Researcher: A phenylalanine flanked by aspartates marks this site on a DUF7344 domain-containing protein from Halorubraceae.

The target sequence is MTSQGLDACLELVADRRRRRIVRELRQTKDGEITVEALVDRLHDSEWAREDDSHLERDRIALHLHHNHLPKMADFDVVEYDADSGTVRYRPHERLEAILDSLPEESIPPSP

The starting antibody Fv, numbered sequentially along each chain, is VH: QVQLVQSGAEVVKPGASVKVSCKASGYTFTYGSIHWVRQAPGQGLEWIGSIRTAFEDTNYAQKFQGRATLTVDTSISTAYMELSRLRSDDTAVYYCTREKNLSLPYLGVWGKGTTVTVSS VL: DIVMTQTPLSLSVTPGQPASISCKSSQSLLRSNGYNYLSWYLQKPGQSPQSLIYKASNRASGVPDRFSGSGSGTDFTLKISRVEAEDVGVYYCGQNIDGRITFGSGTKVEIK

Modelled complex:
Amino acid sequence: MTSQGLDACLELVADRRRRRIVRELRQTKDGEITVEALVDRLHDSEWAREDDSHLERDRIALHLHHNHLPKMADFDVVEYDADSGTVRYRPHERLEAILDSLPEESIPPSP
Amino acid sequence: QVQLVQSGAEVVKPGASVKVSCKASGYTFTYGSIHWVRQAPGQGLEWIGSIRTAFEDTNYAQKFQGRATLTVDTSISTAYMELSRLRSDDTAVYYCTREKNLSLPYLGVWGKGTTVTVSS
Amino acid sequence: DIVMTQTPLSLSVTPGQPASISCKSSQSLLRSNGYNYLSWYLQKPGQSPQSLIYKASNRASGVPDRFSGSGSGTDFTLKISRVEAEDVGVYYCGQNIDGRITFGSGTKVEIK
């Protein structure tokens, strides 16, 4: 991996919420999930907690639709279909290896 | 306007290598993938492999694994295909082509092709 | 590898008449999101291939509406409602369900 390829991986995973999204997608069967189901998983996790409390499901959905999923799709890590509300994860060995080596990210994700 | 401009024709001897370039313009080069497809005289299309330009990870057809090498230089928006240990049946037109993303998973823009002739 | 089988191998069409090309895959191209990852391409004489149809039935930008695609799973069809002189060339189906592309052998369409 050249420095350009590493920089792309790091840009994607620099956001802790995107790191959690990847971990959730890795746990899905065949890498496919609805945005609604992904929202539920994130709502039940620390992803929803910021500062003093939690994000409502509608706010999580806004973050996914307007920020995270479009950016991940631009990098070809997911197929994101806003019309059908589906996400398909394309496994990326180097990206996953980086995630697994992070100190705070070495704990296996919760079911 | 999205364009892929390929390097010129090559005549090479069996056993040598060839490196074909593909310069992209009109879009953000680090988005999506570049694929390489060849077409031998009178034959159909044959996929060689692809490279995700942002991550530089590659995927090769089994037939070309170990002989083809796909690289990019994002500073000049250029993709390269190198094919080694050439033989006469590698004589073909070699195309670079762009897949925009997984939602548009088809080869939407094609270069004009680079003719590679392997001649003893 | 997913094998793509096109029929017929060649087709002579009177101008203004319809044409139909079949493409069958050795494995399903349908994903659980409801899309079929099958595309159609045209290579006119002396030219690079160009895209016509993606995801089985969507016309690429600038493609005339006389071209239509249909089918699902393993069986796909490209139809040209009225063949014109500029439609001459070799038509290829290609699949991209997992990023590893395979093409059909091609169907040559010519005017008689």

Modeller: That is target Phe75, between Asp74 and Asp76. Every structure and outcome here is computed, with effects on binding inferred from modelled complexes rather than measured.

Researcher: What does light isoleucine 97 to tyrosine do?

Modeller: It is predicted to improve binding and becomes the baseline. Either residue in this CDR-L3 position only grazes target Arg88, so the contacts leave the gain unexplained.

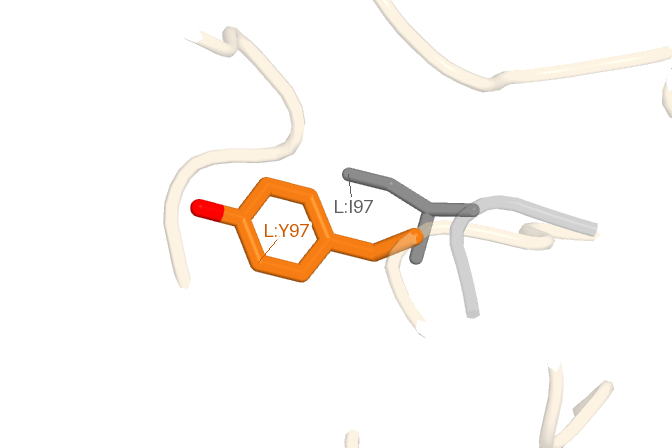
Light isoleucine 97 to tyrosine, with the old side chain gray and the new orange; target residues, blue in other close-ups, are too distant to draw. Here and below, any dashes link polar atoms that lie close in one sampled model; the discussion ignores those that don't recur across predictions.

Researcher: And heavy serine 103 to asparagine with light tyrosine 37 to aspartate?

Modeller: That variant scores far below the baseline and has no reliable pose. Heavy Ser103 only brushes the target, whereas light Tyr37 hydrogen-bonds to target Glu79. Aspartate there might repel the glutamate, though either mutation could be responsible.

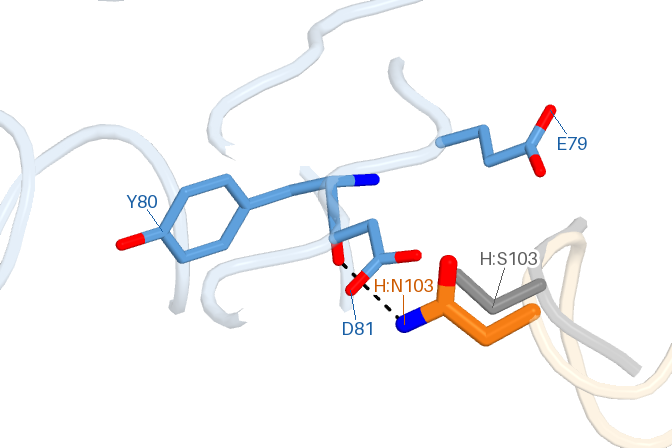
Heavy serine 103 to asparagine, with target Glu79, Tyr80 and Asp81.

Researcher: Heavy glutamate 99 to arginine, plus light asparagine 36 to serine?

Modeller: The pair is predicted to boost binding, and both carry forward. Heavy 99, in CDR-H3, goes from no stable contact to skimming target Asp76 and Glu79, where positive charge plausibly fits better. Light 36 stays uninvolved. The pose also shifts: heavy Gly32 gains a backbone hydrogen bond with target Asp74, while heavy Leu102 loses its bond to Asp76.

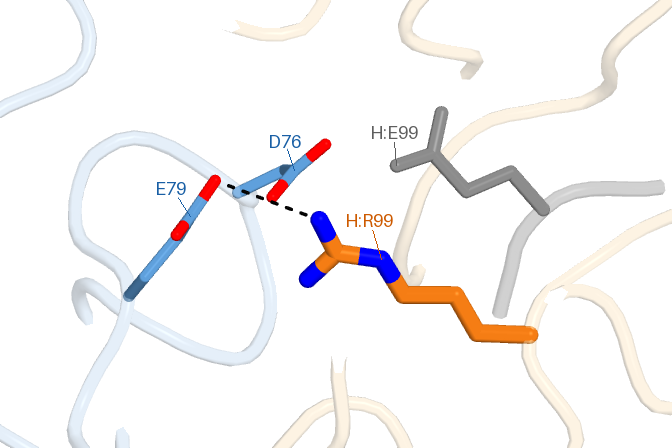
Heavy glutamate 99 to arginine, with target Asp76 and Glu79.

Researcher: What about heavy glycine 32 to threonine?

Modeller: It underperforms badly in silico, with no dependable pose. Glycine lets CDR-H1 meet target Asp74 backbone to backbone, and a side chain may disturb that geometry.

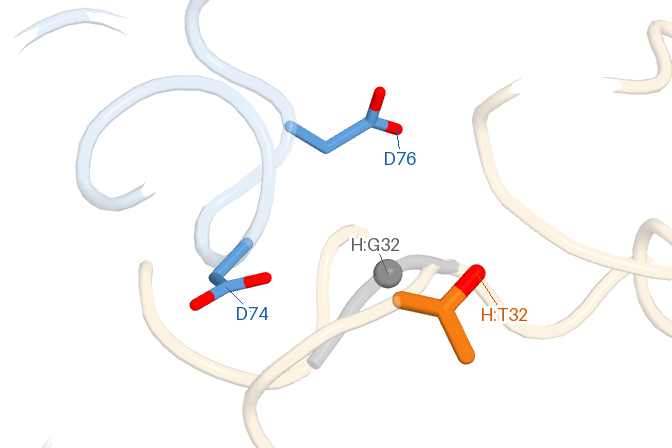
Heavy glycine 32 to threonine, overlaid on the baseline pose, with target Asp74 and Asp76.

Researcher: Heavy phenylalanine 55 to serine?

Modeller: This is predicted to impair binding severely, and the pose becomes uncertain. The CDR-H2 ring nestles against target Ala8, Cys9, Phe75, Val77 and His92. Small, polar serine presumably cannot cover that largely hydrophobic patch.

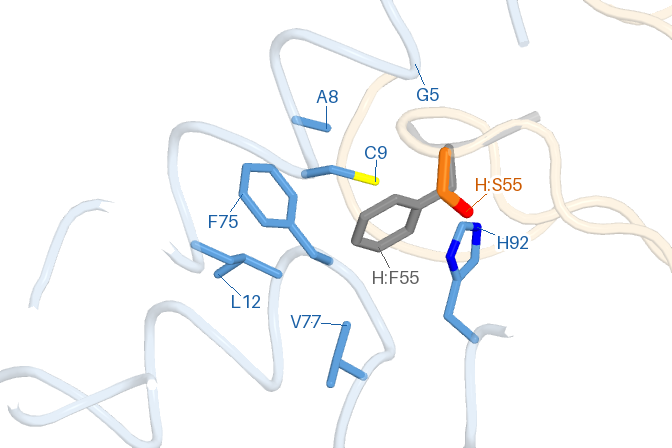
Heavy phenylalanine 55 to serine, overlaid on the baseline pose, with target Ala8, Cys9, Phe75, Val77 and His92.

Researcher: Heavy glycine 32 to glutamine, together with light aspartate 98 to leucine?

Modeller: The variant scores below the baseline. Light Leu98 makes fuller contact with target Arg88, but heavy Gln32 loses the backbone bond to Asp74. That loss is a plausible cause, though not isolated.

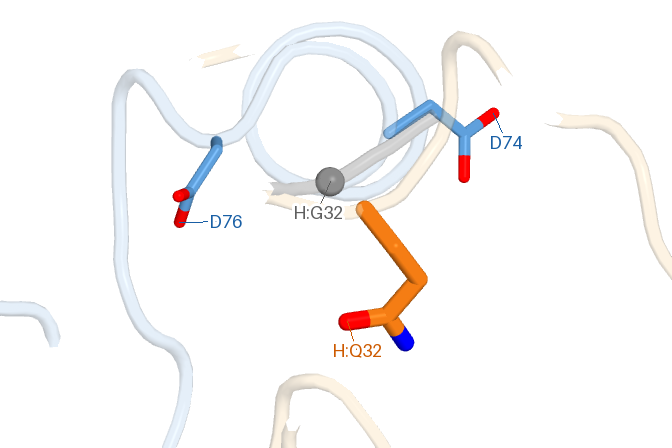
Heavy glycine 32 to glutamine, with target Asp74 and Asp76.

Researcher: How does heavy serine 33 to asparagine fare?

Modeller: Predicted binding is essentially unchanged, so serine stays. Both polar side chains hydrogen-bond to target Asp76, and asparagine's extra packing brings no evident benefit.

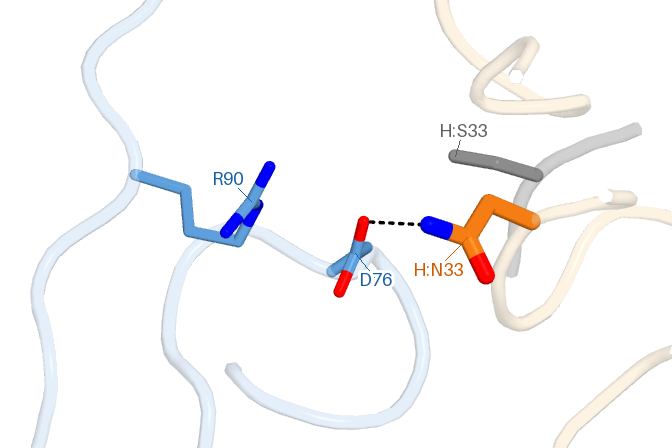
Heavy serine 33 to asparagine, with target Asp76 and Arg90.

Researcher: Heavy phenylalanine 55 to tyrosine and light serine 32 to alanine?

Modeller: Together they are predicted to diminish binding sharply, leaving no trustworthy pose. Tyrosine's hydroxyl may be unwelcome in the patch around target Phe75, and alanine lacks the hydroxyl that light Ser32 offers target Glu32. Their effects cannot be separated.

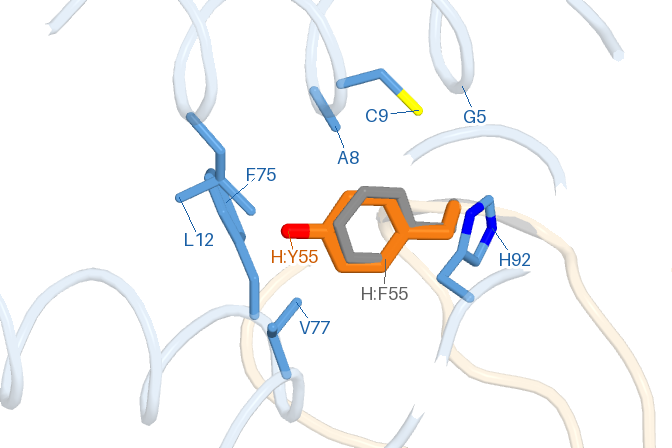
Heavy phenylalanine 55 to tyrosine, overlaid on the baseline pose, with target Ala8, Cys9, Phe75, Val77 and His92.

Researcher: Heavy arginine 52 to glutamine, alongside heavy leucine 102 to alanine?

Modeller: This combination underperforms in silico. Despite the nearby positive charge of target Arg90, heavy Arg52 hydrogen-bonds to the backbones of target Asp76, Arg90 and Pro91. Shorter glutamine bonds to the Phe75 backbone instead. Heavy Ala102 rests against target Ala73, which leucine only brushes. Losing arginine's reach may be the cost, but both mutations are involved.

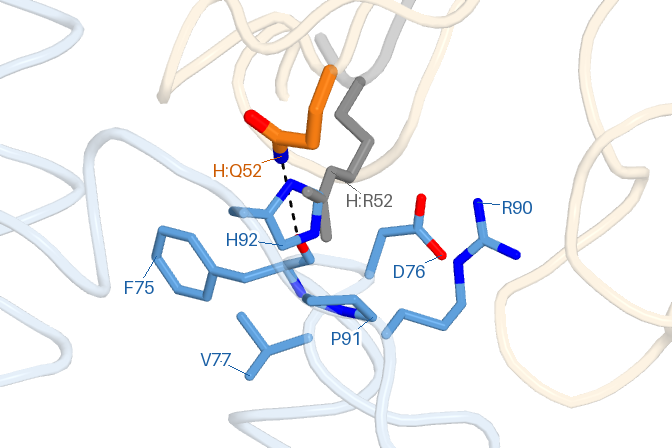
Heavy arginine 52 to glutamine, with target Phe75, Asp76, Val77, Arg90, Pro91 and His92.

Researcher: Heavy aspartate 57 to leucine with light tyrosine 35 to leucine?

Modeller: The baseline outperforms it in silico. Heavy 57 lies against target His92 either way, although heavy Arg52 loses its contact there. Light Tyr35 leans on target Ser84, which leucine hardly reaches, so this polar loop may prefer the longer tyrosine.

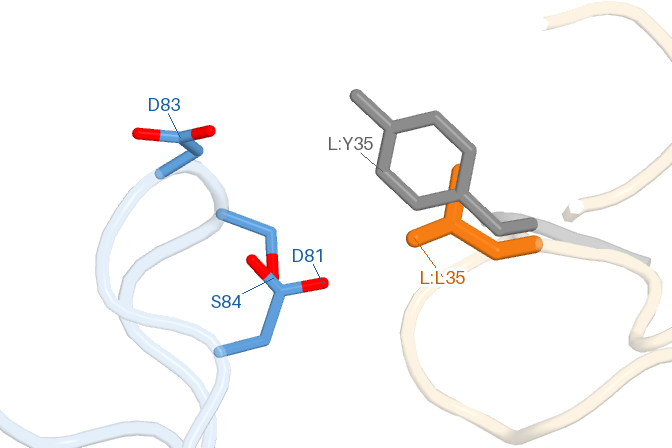
Light tyrosine 35 to leucine, with target Asp81, Asp83 and Ser84.

Researcher: And heavy glycine 32 to alanine?

Modeller: It scores far below the baseline, without a credible pose to preserve the bond to target Asp74. Since glutamine retains a pose, bulk alone is a poor explanation. Glycine's backbone freedom may be what matters.

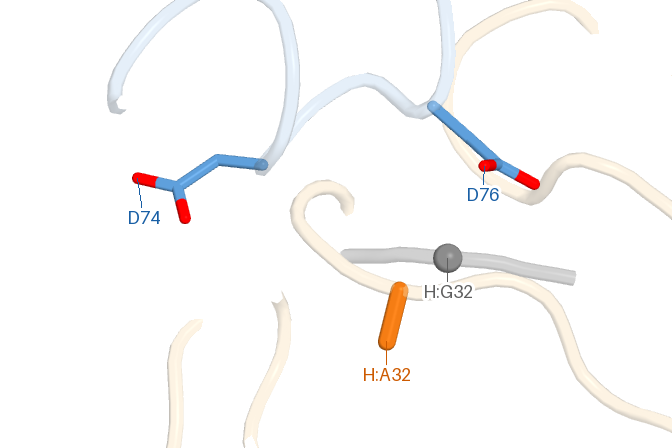
Heavy glycine 32 to alanine, overlaid on the baseline pose, with target Asp74 and Asp76.

Researcher: Light asparagine 33 to aspartate?

Modeller: The mutation is predicted to impair binding. This CDR-L1 residue still touches target Thr86 but loses its hydrogen bond there. It also places negative charge near target Glu32, probably causing repulsion.

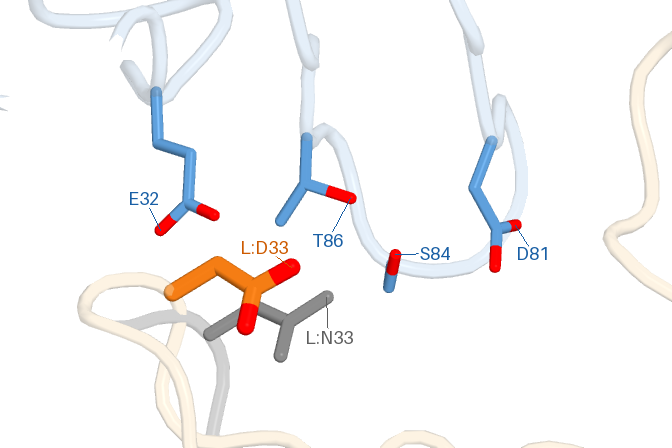
Light asparagine 33 to aspartate, with target Glu32, Asp81, Ser84 and Thr86.

Researcher: What if heavy arginine 99 to glutamate and light tyrosine 97 to isoleucine restore those starting residues?

Modeller: The reversal scores below the baseline. Heavy 99 loses touch with target Asp76 and Glu79, light 97 loses the backbone bond to target Arg88 that it makes in the baseline, and heavy Gly32 releases Asp74. Light Ser36 remains, so it seems insufficient to hold the shifted pose.

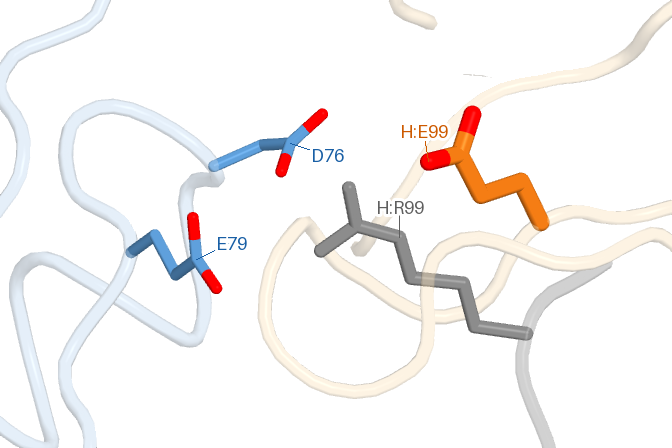
Heavy arginine 99 to glutamate, with target Asp76 and Glu79.

Researcher: Heavy threonine 53 to lysine?

Modeller: It is predicted to boost binding greatly and becomes the baseline. Threonine only skims target Gln4, whereas lysine's backbone hydrogen-bonds to it. Heavy Thr30 and Tyr31 also gain backbone bonds to target Asp74. No salt bridge from the lysine appears, so the benefit may come from better seating of CDR-H1 and CDR-H2.

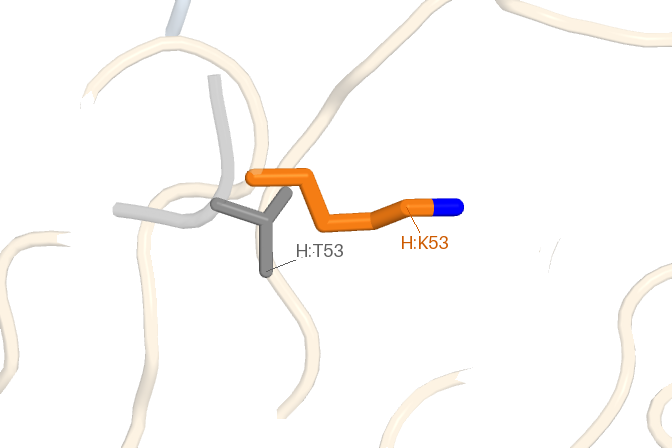
Heavy threonine 53 to lysine, with no target residue close enough to draw.

Researcher: Heavy glycine 32 to serine, plus light serine 32 to threonine?

Modeller: These are predicted to diminish binding. Heavy Ser32 keeps the backbone bonds to target Asp74, so those alone do not explain the outcome. Light Thr32 still bonds to target Glu32 but loses Asp30, and heavy Glu56 loses its bond to target Gln4. Either mutation could contribute.

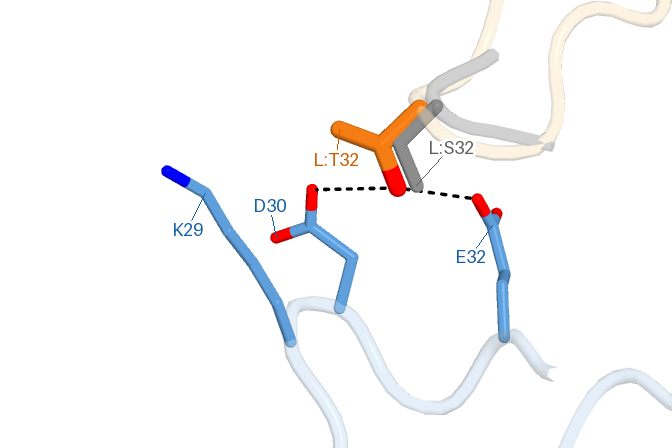
Light serine 32 to threonine, with target Lys29, Asp30 and Glu32.

Researcher: Heavy serine 33 to asparagine, now with light arginine 31 to lysine?

Modeller: This variant outperforms the baseline in silico, and both mutations stay. Heavy Asn33 rests against target Asp76 without serine's hydrogen bond. Light Lys31 lies against target Asp30 and Glu32, giving up arginine's salt bridge to Glu32 but escaping the like charge of Arg88. Light Asn33 takes over hydrogen bonding to Glu32 from light Ser32. The heavy mutation's earlier neutrality points toward lysine, but that was on a different baseline.

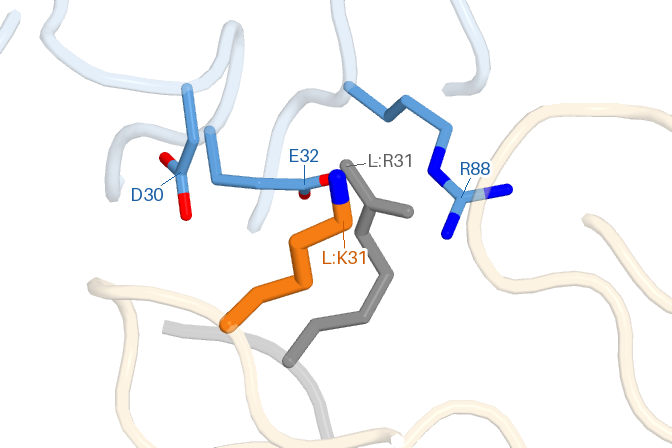
Light arginine 31 to lysine, with target Asp30, Glu32 and Arg88.

Researcher: Which design is best overall?

Modeller: That last one, which scores far above the start with a confidently predicted interface. It carries heavy Asn33, Lys53 and Arg99, and light Lys31, Ser36 and Tyr97.

Its sequence is VH: QVQLVQSGAEVVKPGASVKVSCKASGYTFTYGNIHWVRQAPGQGLEWIGSIRKAFEDTNYAQKFQGRATLTVDTSISTAYMELSRLRSDDTAVYYCTRRKNLSLPYLGVWGKGTTVTVSS VL: DIVMTQTPLSLSVTPGQPASISCKSSQSLLKSNGYSYLSWYLQKPGQSPQSLIYKASNRASGVPDRFSGSGSGTDFTLKISRVEAEDVGVYYCGQNYDGRITFGSGTKVEIK

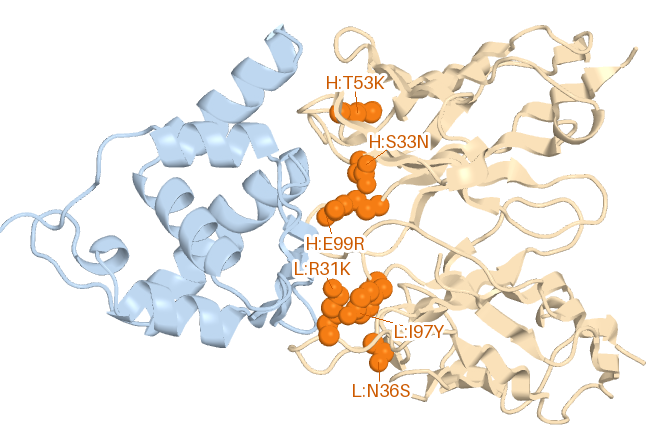
The final complex, target pale blue and binder pale orange, with side chains that differ from the start as orange spheres.

Researcher: So what does this target want from a binder?

Modeller: The predictions favor phenylalanine at heavy 55 for the hydrophobic patch around target Phe75, and glycine at heavy 32 for the backbone approach to Asp74. They favor lysine at heavy 53 near target Gln4. From combined mutations, they also support a long hydrogen-bond donor, arginine, at heavy 52, and positive charge at heavy 99, which finally forms a salt bridge with target Asp76.

On the light chain, they favor neutral hydrogen-bonding residues at 32, 33 and 37 facing target Asp30 and Glu32, and tyrosine at 97 near Arg88. More tentatively, they support lysine at 31 and tyrosine at 35. They argue against replacing heavy Gly32, making heavy 55 small or polar, and bringing negative charge near the target's acidic residues.